# Tuning a minibinder against a YCII-related protein

Let's begin with an arginine. It sits on a helix of our target, a YCII-related domain-containing protein from Hyphomicrobiales, and offers a positive charge beside a loop that mixes polar and hydrophobic side chains.

Here is the target: MSTITYFIVLSFVRDADDALIAEQPIEMPSASLAEATAERMACVKAGAVALSRTGDPAAGAFGEAVILARFGEVPDDLDEFT

And here is our starting minibinder, 80 residues long: SMTDDEYAQALSDLETLYRKVGQVAAGEEEGYSLEDILEEAKAIRDKLLKEGDKDDDFYKEVLKAFEGFIEDLEEYIKNN

Predicted starting complex, target first:
């Protein structure tokens, strides 16, 4: 039995139709670095969010994403990106 | 001096460096370390300082992004 917690940054950009588009997630080794990365990415992107999830990859069971920090333009519903 | 395309490429390179940090820290990469990533970022920052147009807003944005990455990664390495 083992659970893991992992941290990701999702960045968002506007496409030609002004739609907010998620870029490929970036895994970070800590909550602190994920938050710092999201903040910095929001300076050059439309927005960014740092998230964590805890789960058991062997069972394929993951809890809900926890928002660590949100910067700039981030969609209201993040479920489709996590 | 550097062009807008070269600044955009530098930002793309920086996103690759962020991904490399995650890969190395997760043990998914062998062949280079977090310190190697830091050195690569510093090399690009040094090129920006040498060749960039200090009055260009895009230059300022890209340089700030690299300095931020370097600062954050140095802090992470120091604490881990």
């Amino acid at each position: 039995m083992s659970t893991i917690t992992y941290f990701i940054v999702l960045s968002f950009v506007r496409d030609a139709d002004d739609a907010l588009i998620a870029e490929q997630p970036i895994e970070m080794p800590s909550a602190s670095l994920a938050e710092a990365t999201a903040e910095r990415m929001a300076c050059v992107k439309a927005g960014a969010v740092a998230l964590s999830r805890t789960g058991d990859p062997a069972a394929g069971a993951f809890g809900e994403a926890v928002i660590l920090a949100r910067f700039g333009e981030v969609p209201d519903d993040l479920d489709e990106f996590t | 001096s550097m062009t807008d395309d070269e600044y955009a490429q530098a930002l793309s390179d920086l996103e690759t460096l962020y991904r490399k940090v995650g890969q190395v820290a997760a043990g998914e990469e062998e062949g280079y370390s977090l310190e190697d990533i830091l050195e690569e970022a510093k090399a690009i920052r040094d090129k920006l300082l040498k060749e960039g147009d200090k009055d260009d807003d895009f230059y300022k944005e890209v340089l700030k992004a690299f300095e931020g990455f370097i600062e954050d990664l140095e802090e992470y390495i120091k604490n881990n």

Every structure and outcome here is a computer prediction, not a laboratory measurement. We make each variant from the best design so far, the incumbent, and compare the two. Initially, the binder's first helix lies along the target loop from Gln24 to Pro29, while its third helix faces that arginine, Arg40.

## Y76W

We start with Y76W, and predicted affinity falls sharply. Tyr76, on the binder's third helix, rests against the target's Pro29 and Leu33. Tryptophan keeps both partners, but the helix loses contacts farther along, with target Arg40 and Val44. Perhaps the larger ring disturbs how the helix sits.

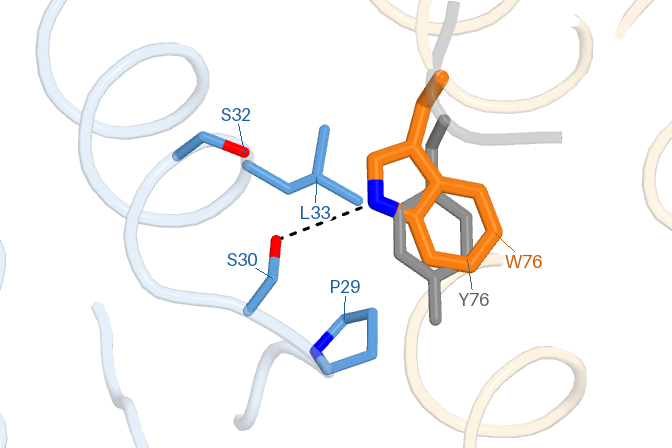
Y76W beside target Pro29, Ser30 and Leu33, with the old side chain gray, the new one orange and target residues blue. These views use one predicted model apiece and draw its polar contacts as dashes; some don't hold up in repeat predictions, and the text doesn't count them.

## R19K

R19K gives a poorer predicted binder. Arg19, on the binder's first helix, hydrogen-bonds to the backbone of target Gln24 and Pro25 and lies against Gln24 and Ile26. Lysine preserves the charge but keeps only the Ile26 contact, and binder Asp72 stops packing against target Arg40. Either loss could contribute.

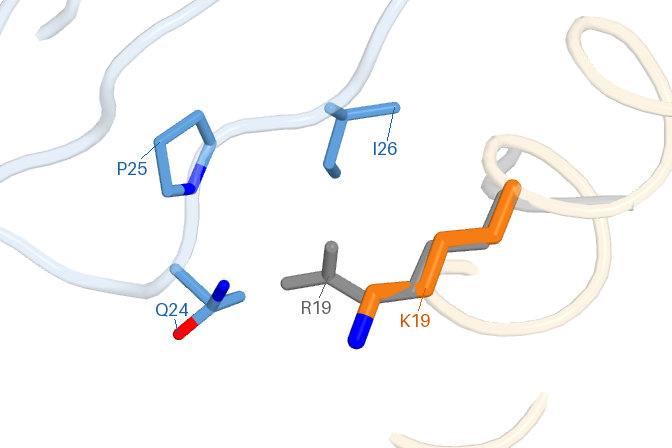
R19K with the target's Gln24, Pro25 and Ile26.

## V21I

V21I is expected to enhance affinity, and it becomes the incumbent. At this first-helix position, both valine and isoleucine touch target Pro29. The extra carbon may fit the proline's nonpolar ring more snugly, apparently outweighing the loss of a hydrogen bond between the backbone of binder Gly68 and target Arg40.

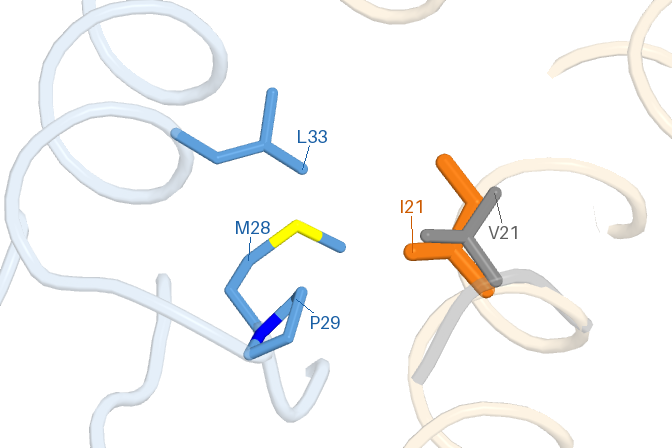
V21I near the target's Met28, Pro29 and Leu33.

## G68D

For G68D, the predicted effect is strongly negative. Binder Gly68, on the third helix, just grazes target Arg40, so you might expect an acid to pair with it. Instead, aspartate finds no lasting partner, the binder shifts, and the first helix's contacts rearrange. There may be too little room for this side chain.

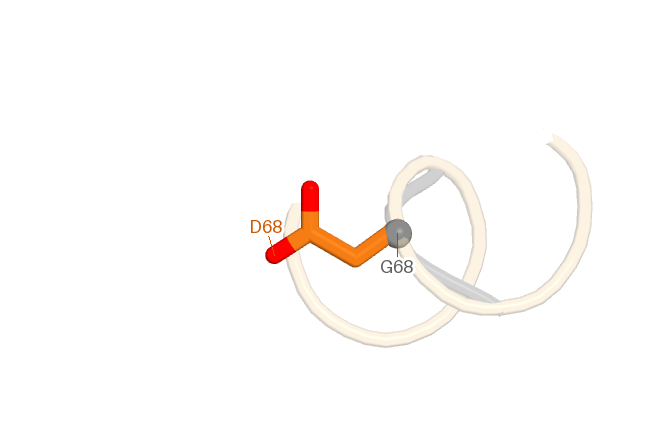
G68D, with the old binder laid onto the new pose and no target residue close enough to draw.

## E61L

With E61L, predicted affinity rises, and we carry the mutation forward. Position 61, on the binder's third helix, meets target Val44 before and after. Leucine plausibly suits that hydrophobic neighbor better than a charged glutamate does. The gain comes even though binder Tyr18 lets go of target Met41.

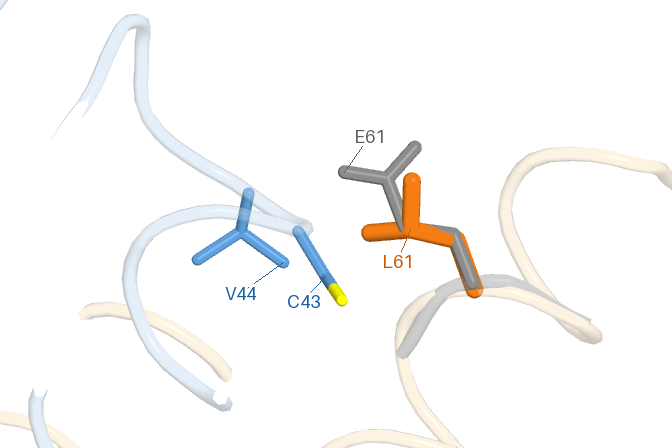
E61L alongside target Cys43 and Val44.

## Y76V

Y76V is expected to reduce affinity greatly. The binder's tyrosine covers target Pro29 and Leu33, whereas with valine the binder cannot be placed reliably. Valine is probably too short to fill that space. Recall tryptophan, and this position seems particular about size and shape.

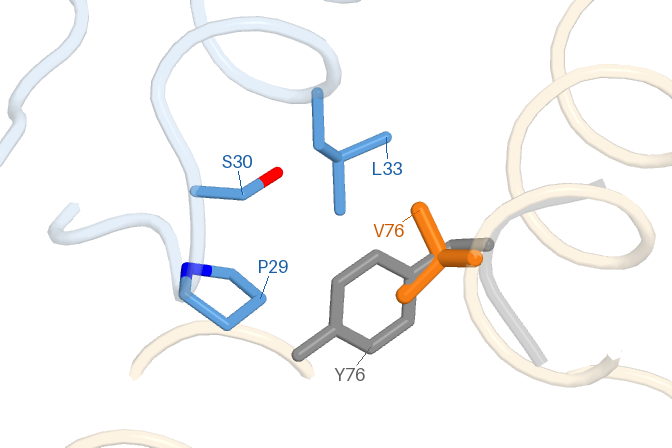
Y76V with target Pro29, Ser30 and Leu33.

## R19I

R19I is predicted to be harmless, but brings no gain, so the incumbent stays. Isoleucine touches target Ile26 and gives up arginine's hydrogen bonds to the loop, while binder Tyr18 regains target Met41. In this background, those bonds appear dispensable.

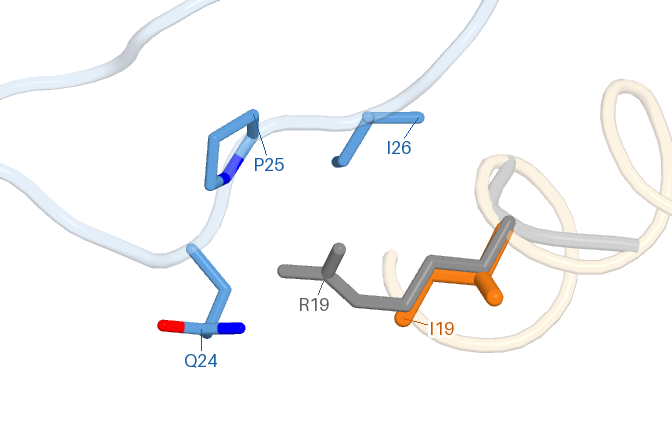
R19I beside target Gln24, Pro25 and Ile26.

## Y18F

Now consider Y18F, a far poorer predicted binder. Tyr18, on the binder's first helix, nestles among target Ile26, Met28 and Thr37. Remove just its hydroxyl, and no dependable binding arrangement emerges. That suggests a polar role for the hydroxyl, although the contacts show no hydrogen bond to explain it.

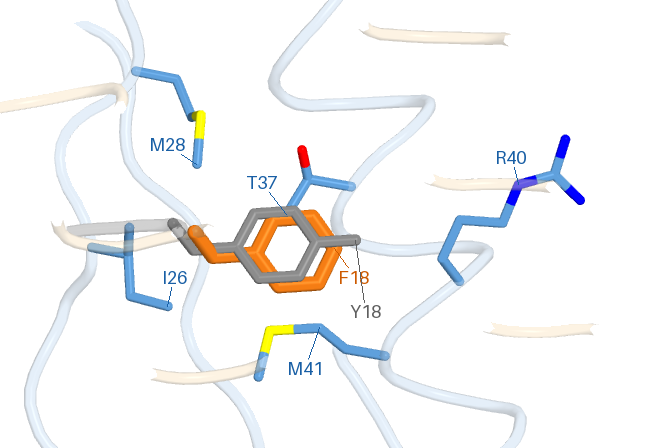
Y18F among target Ile26, Met28, Thr37, Arg40 and Met41.

## L61F

L61F leaves predicted affinity about level, and we keep leucine. Phenylalanine also leans on target Val44, so either hydrophobic side chain seems to serve. Elsewhere contacts are traded: binder Ala25 gains some along the target loop, while binder Tyr18 and Arg19 lose some.

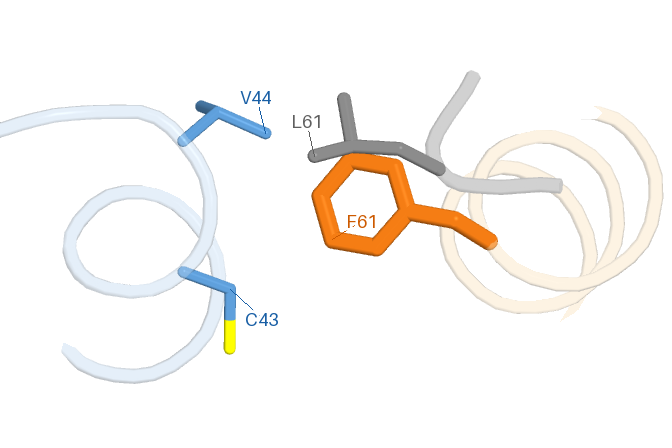
L61F next to target Cys43 and Val44.

## R19K, alongside Ile21 and Leu61

R19K returns on the present incumbent, and its predicted effect is neutral, so arginine stays. Lysine again keeps only target Ile26, but this time binder Tyr18 picks up target Met41, which may compensate. Notice that a mutation's cost can depend on the rest of the design.

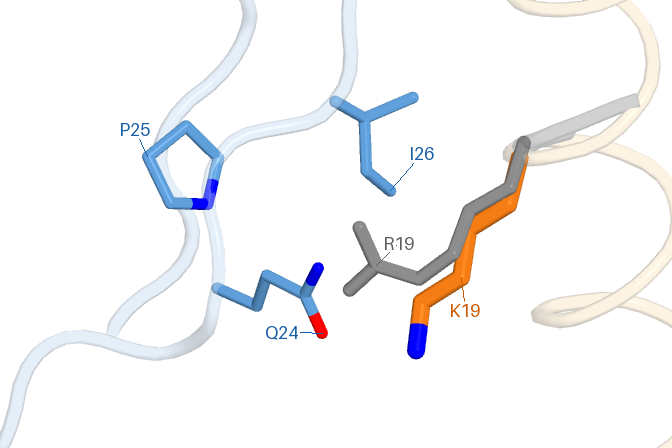
R19K near target Gln24, Pro25 and Ile26.

## Q23P

Q23P is predicted to be helpful, giving us a new incumbent. Gln23, on the binder's first helix, has no persistent partner, and proline only brushes target Glu27. Binder Tyr18 even loses target Ile26 and Met28, so the contacts don't explain the gain. Proline can bend a helix, but any benefit from that is conjecture.

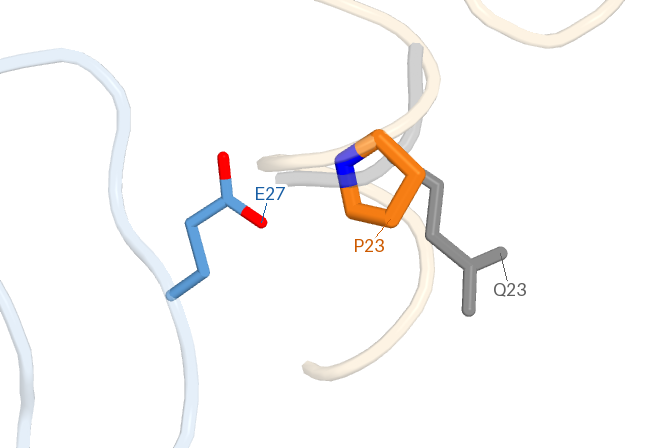
Q23P with the target's Glu27.

## G22K

With G22K, predicted affinity hardly moves, and glycine stays. Binder Gly22, on the first helix, only skims the target loop. Lysine lies against target Glu27, Met28 and Pro29 and forms a salt bridge with Glu27. Binder Tyr18 and Ile21 add contacts too, though binder Tyr76 loses target Ser30. A busier interface need not be a better one.

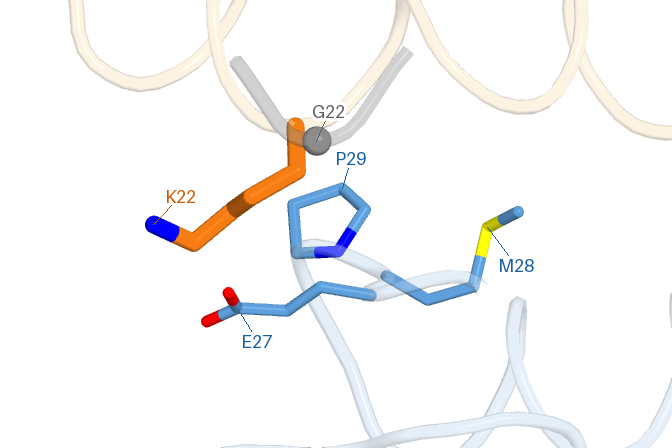
G22K beside target Glu27, Met28 and Pro29.

## D72S

D72S is predicted to be very harmful. Asp72, on the binder's third helix, forms a salt bridge with target Arg40, and with serine the binder's placement becomes uncertain. A small neutral side chain cannot supply that charge pairing, which likely anchors the helix.

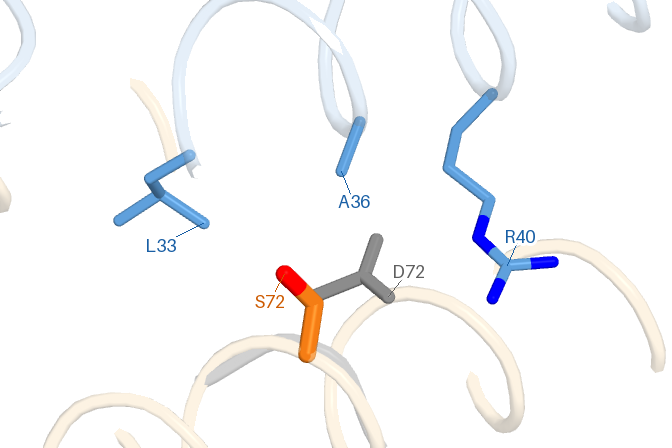
D72S laid onto the earlier design's pose, with target Leu33, Ala36 and Arg40.

## G22A

G22A is an equally good predicted binder, leaving the incumbent in place. Alanine's methyl group settles against target Glu27 and Met28, where glycine hardly reaches the loop, and binder Tyr18 and Ile21 gain contacts. As with lysine, the extra packing seems to add little.

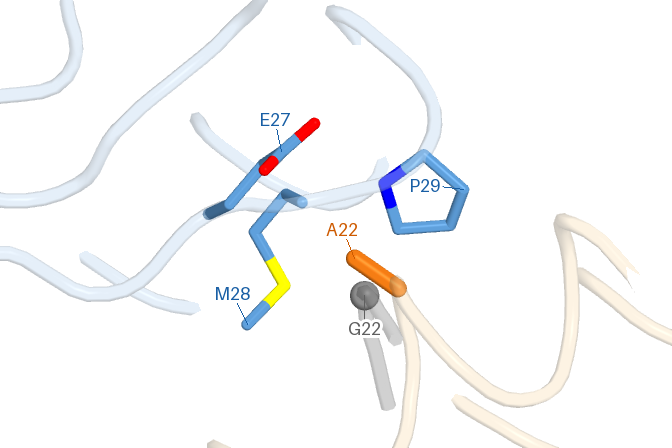
G22A near target Glu27, Met28 and Pro29.

## A26T

A26T is expected to leave affinity much as it is, and is not kept. Alanine and threonine both make only glancing contact with target Glu27, so this spot on the binder's first helix probably lies at the margin of the interface.

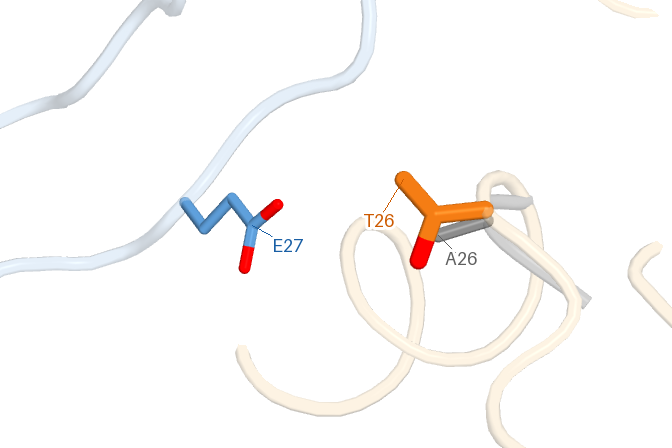
A26T beside the target's Glu27.

## E71G

The predicted effect of E71G is negligible, and the incumbent stands. Glu71, on the binder's third helix, forms a salt bridge with target Arg40, while glycine makes no sustained contact. Compare binder Asp72: neighboring acids can pair with the same arginine and apparently matter very differently.

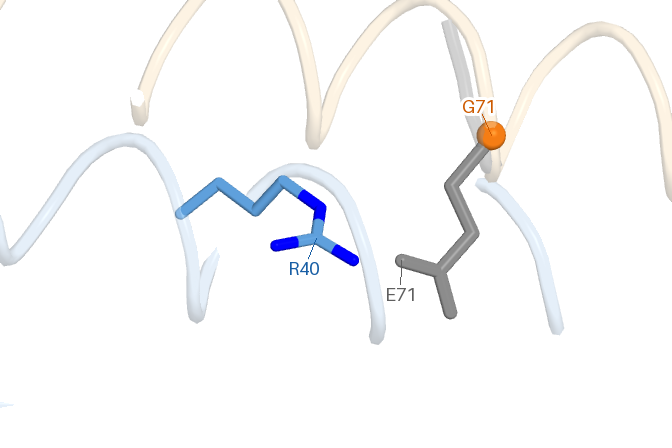
E71G with the target's Arg40.

## V21I, E61L and Q23P together

Our best design carries V21I, E61L and Q23P. It is a far better predicted binder than the start, with a confidently modelled interface.

Here is its sequence: SMTDDEYAQALSDLETLYRKIGPVAAGEEEGYSLEDILEEAKAIRDKLLKEGDKDDDFYKLVLKAFEGFIEDLEEYIKNN

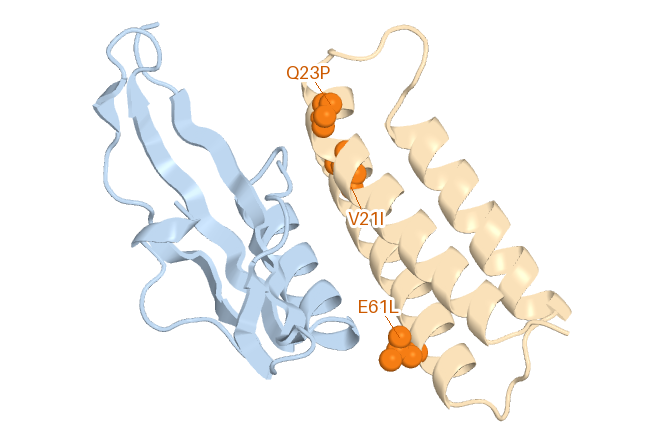
The whole final complex, with the target pale blue, the binder pale orange and side chains that differ from the start as orange spheres.

So what does this target want? The predictions favor an interface carried by the binder's Asp72, paired with target Arg40, its Tyr18, hydroxyl intact, against target Thr37, and its Tyr76 over target Pro29 and Leu33. They also favor hydrophobic side chains on hydrophobic spots: isoleucine at binder position 21 for target Pro29, and leucine or phenylalanine at 61 for target Val44. Proline is preferred at binder position 23, for unclear reasons.

Binder positions 22, 26 and 71 tolerate the mutations tried, while tolerance at 19 depends on the background, making arginine the safer choice. What the predictions warn against is replacing the binder's Gly68 with aspartate, removing the charge of Asp72 or the hydroxyl of Tyr18, and swapping Tyr76 for a bulkier ring or a short branched side chain.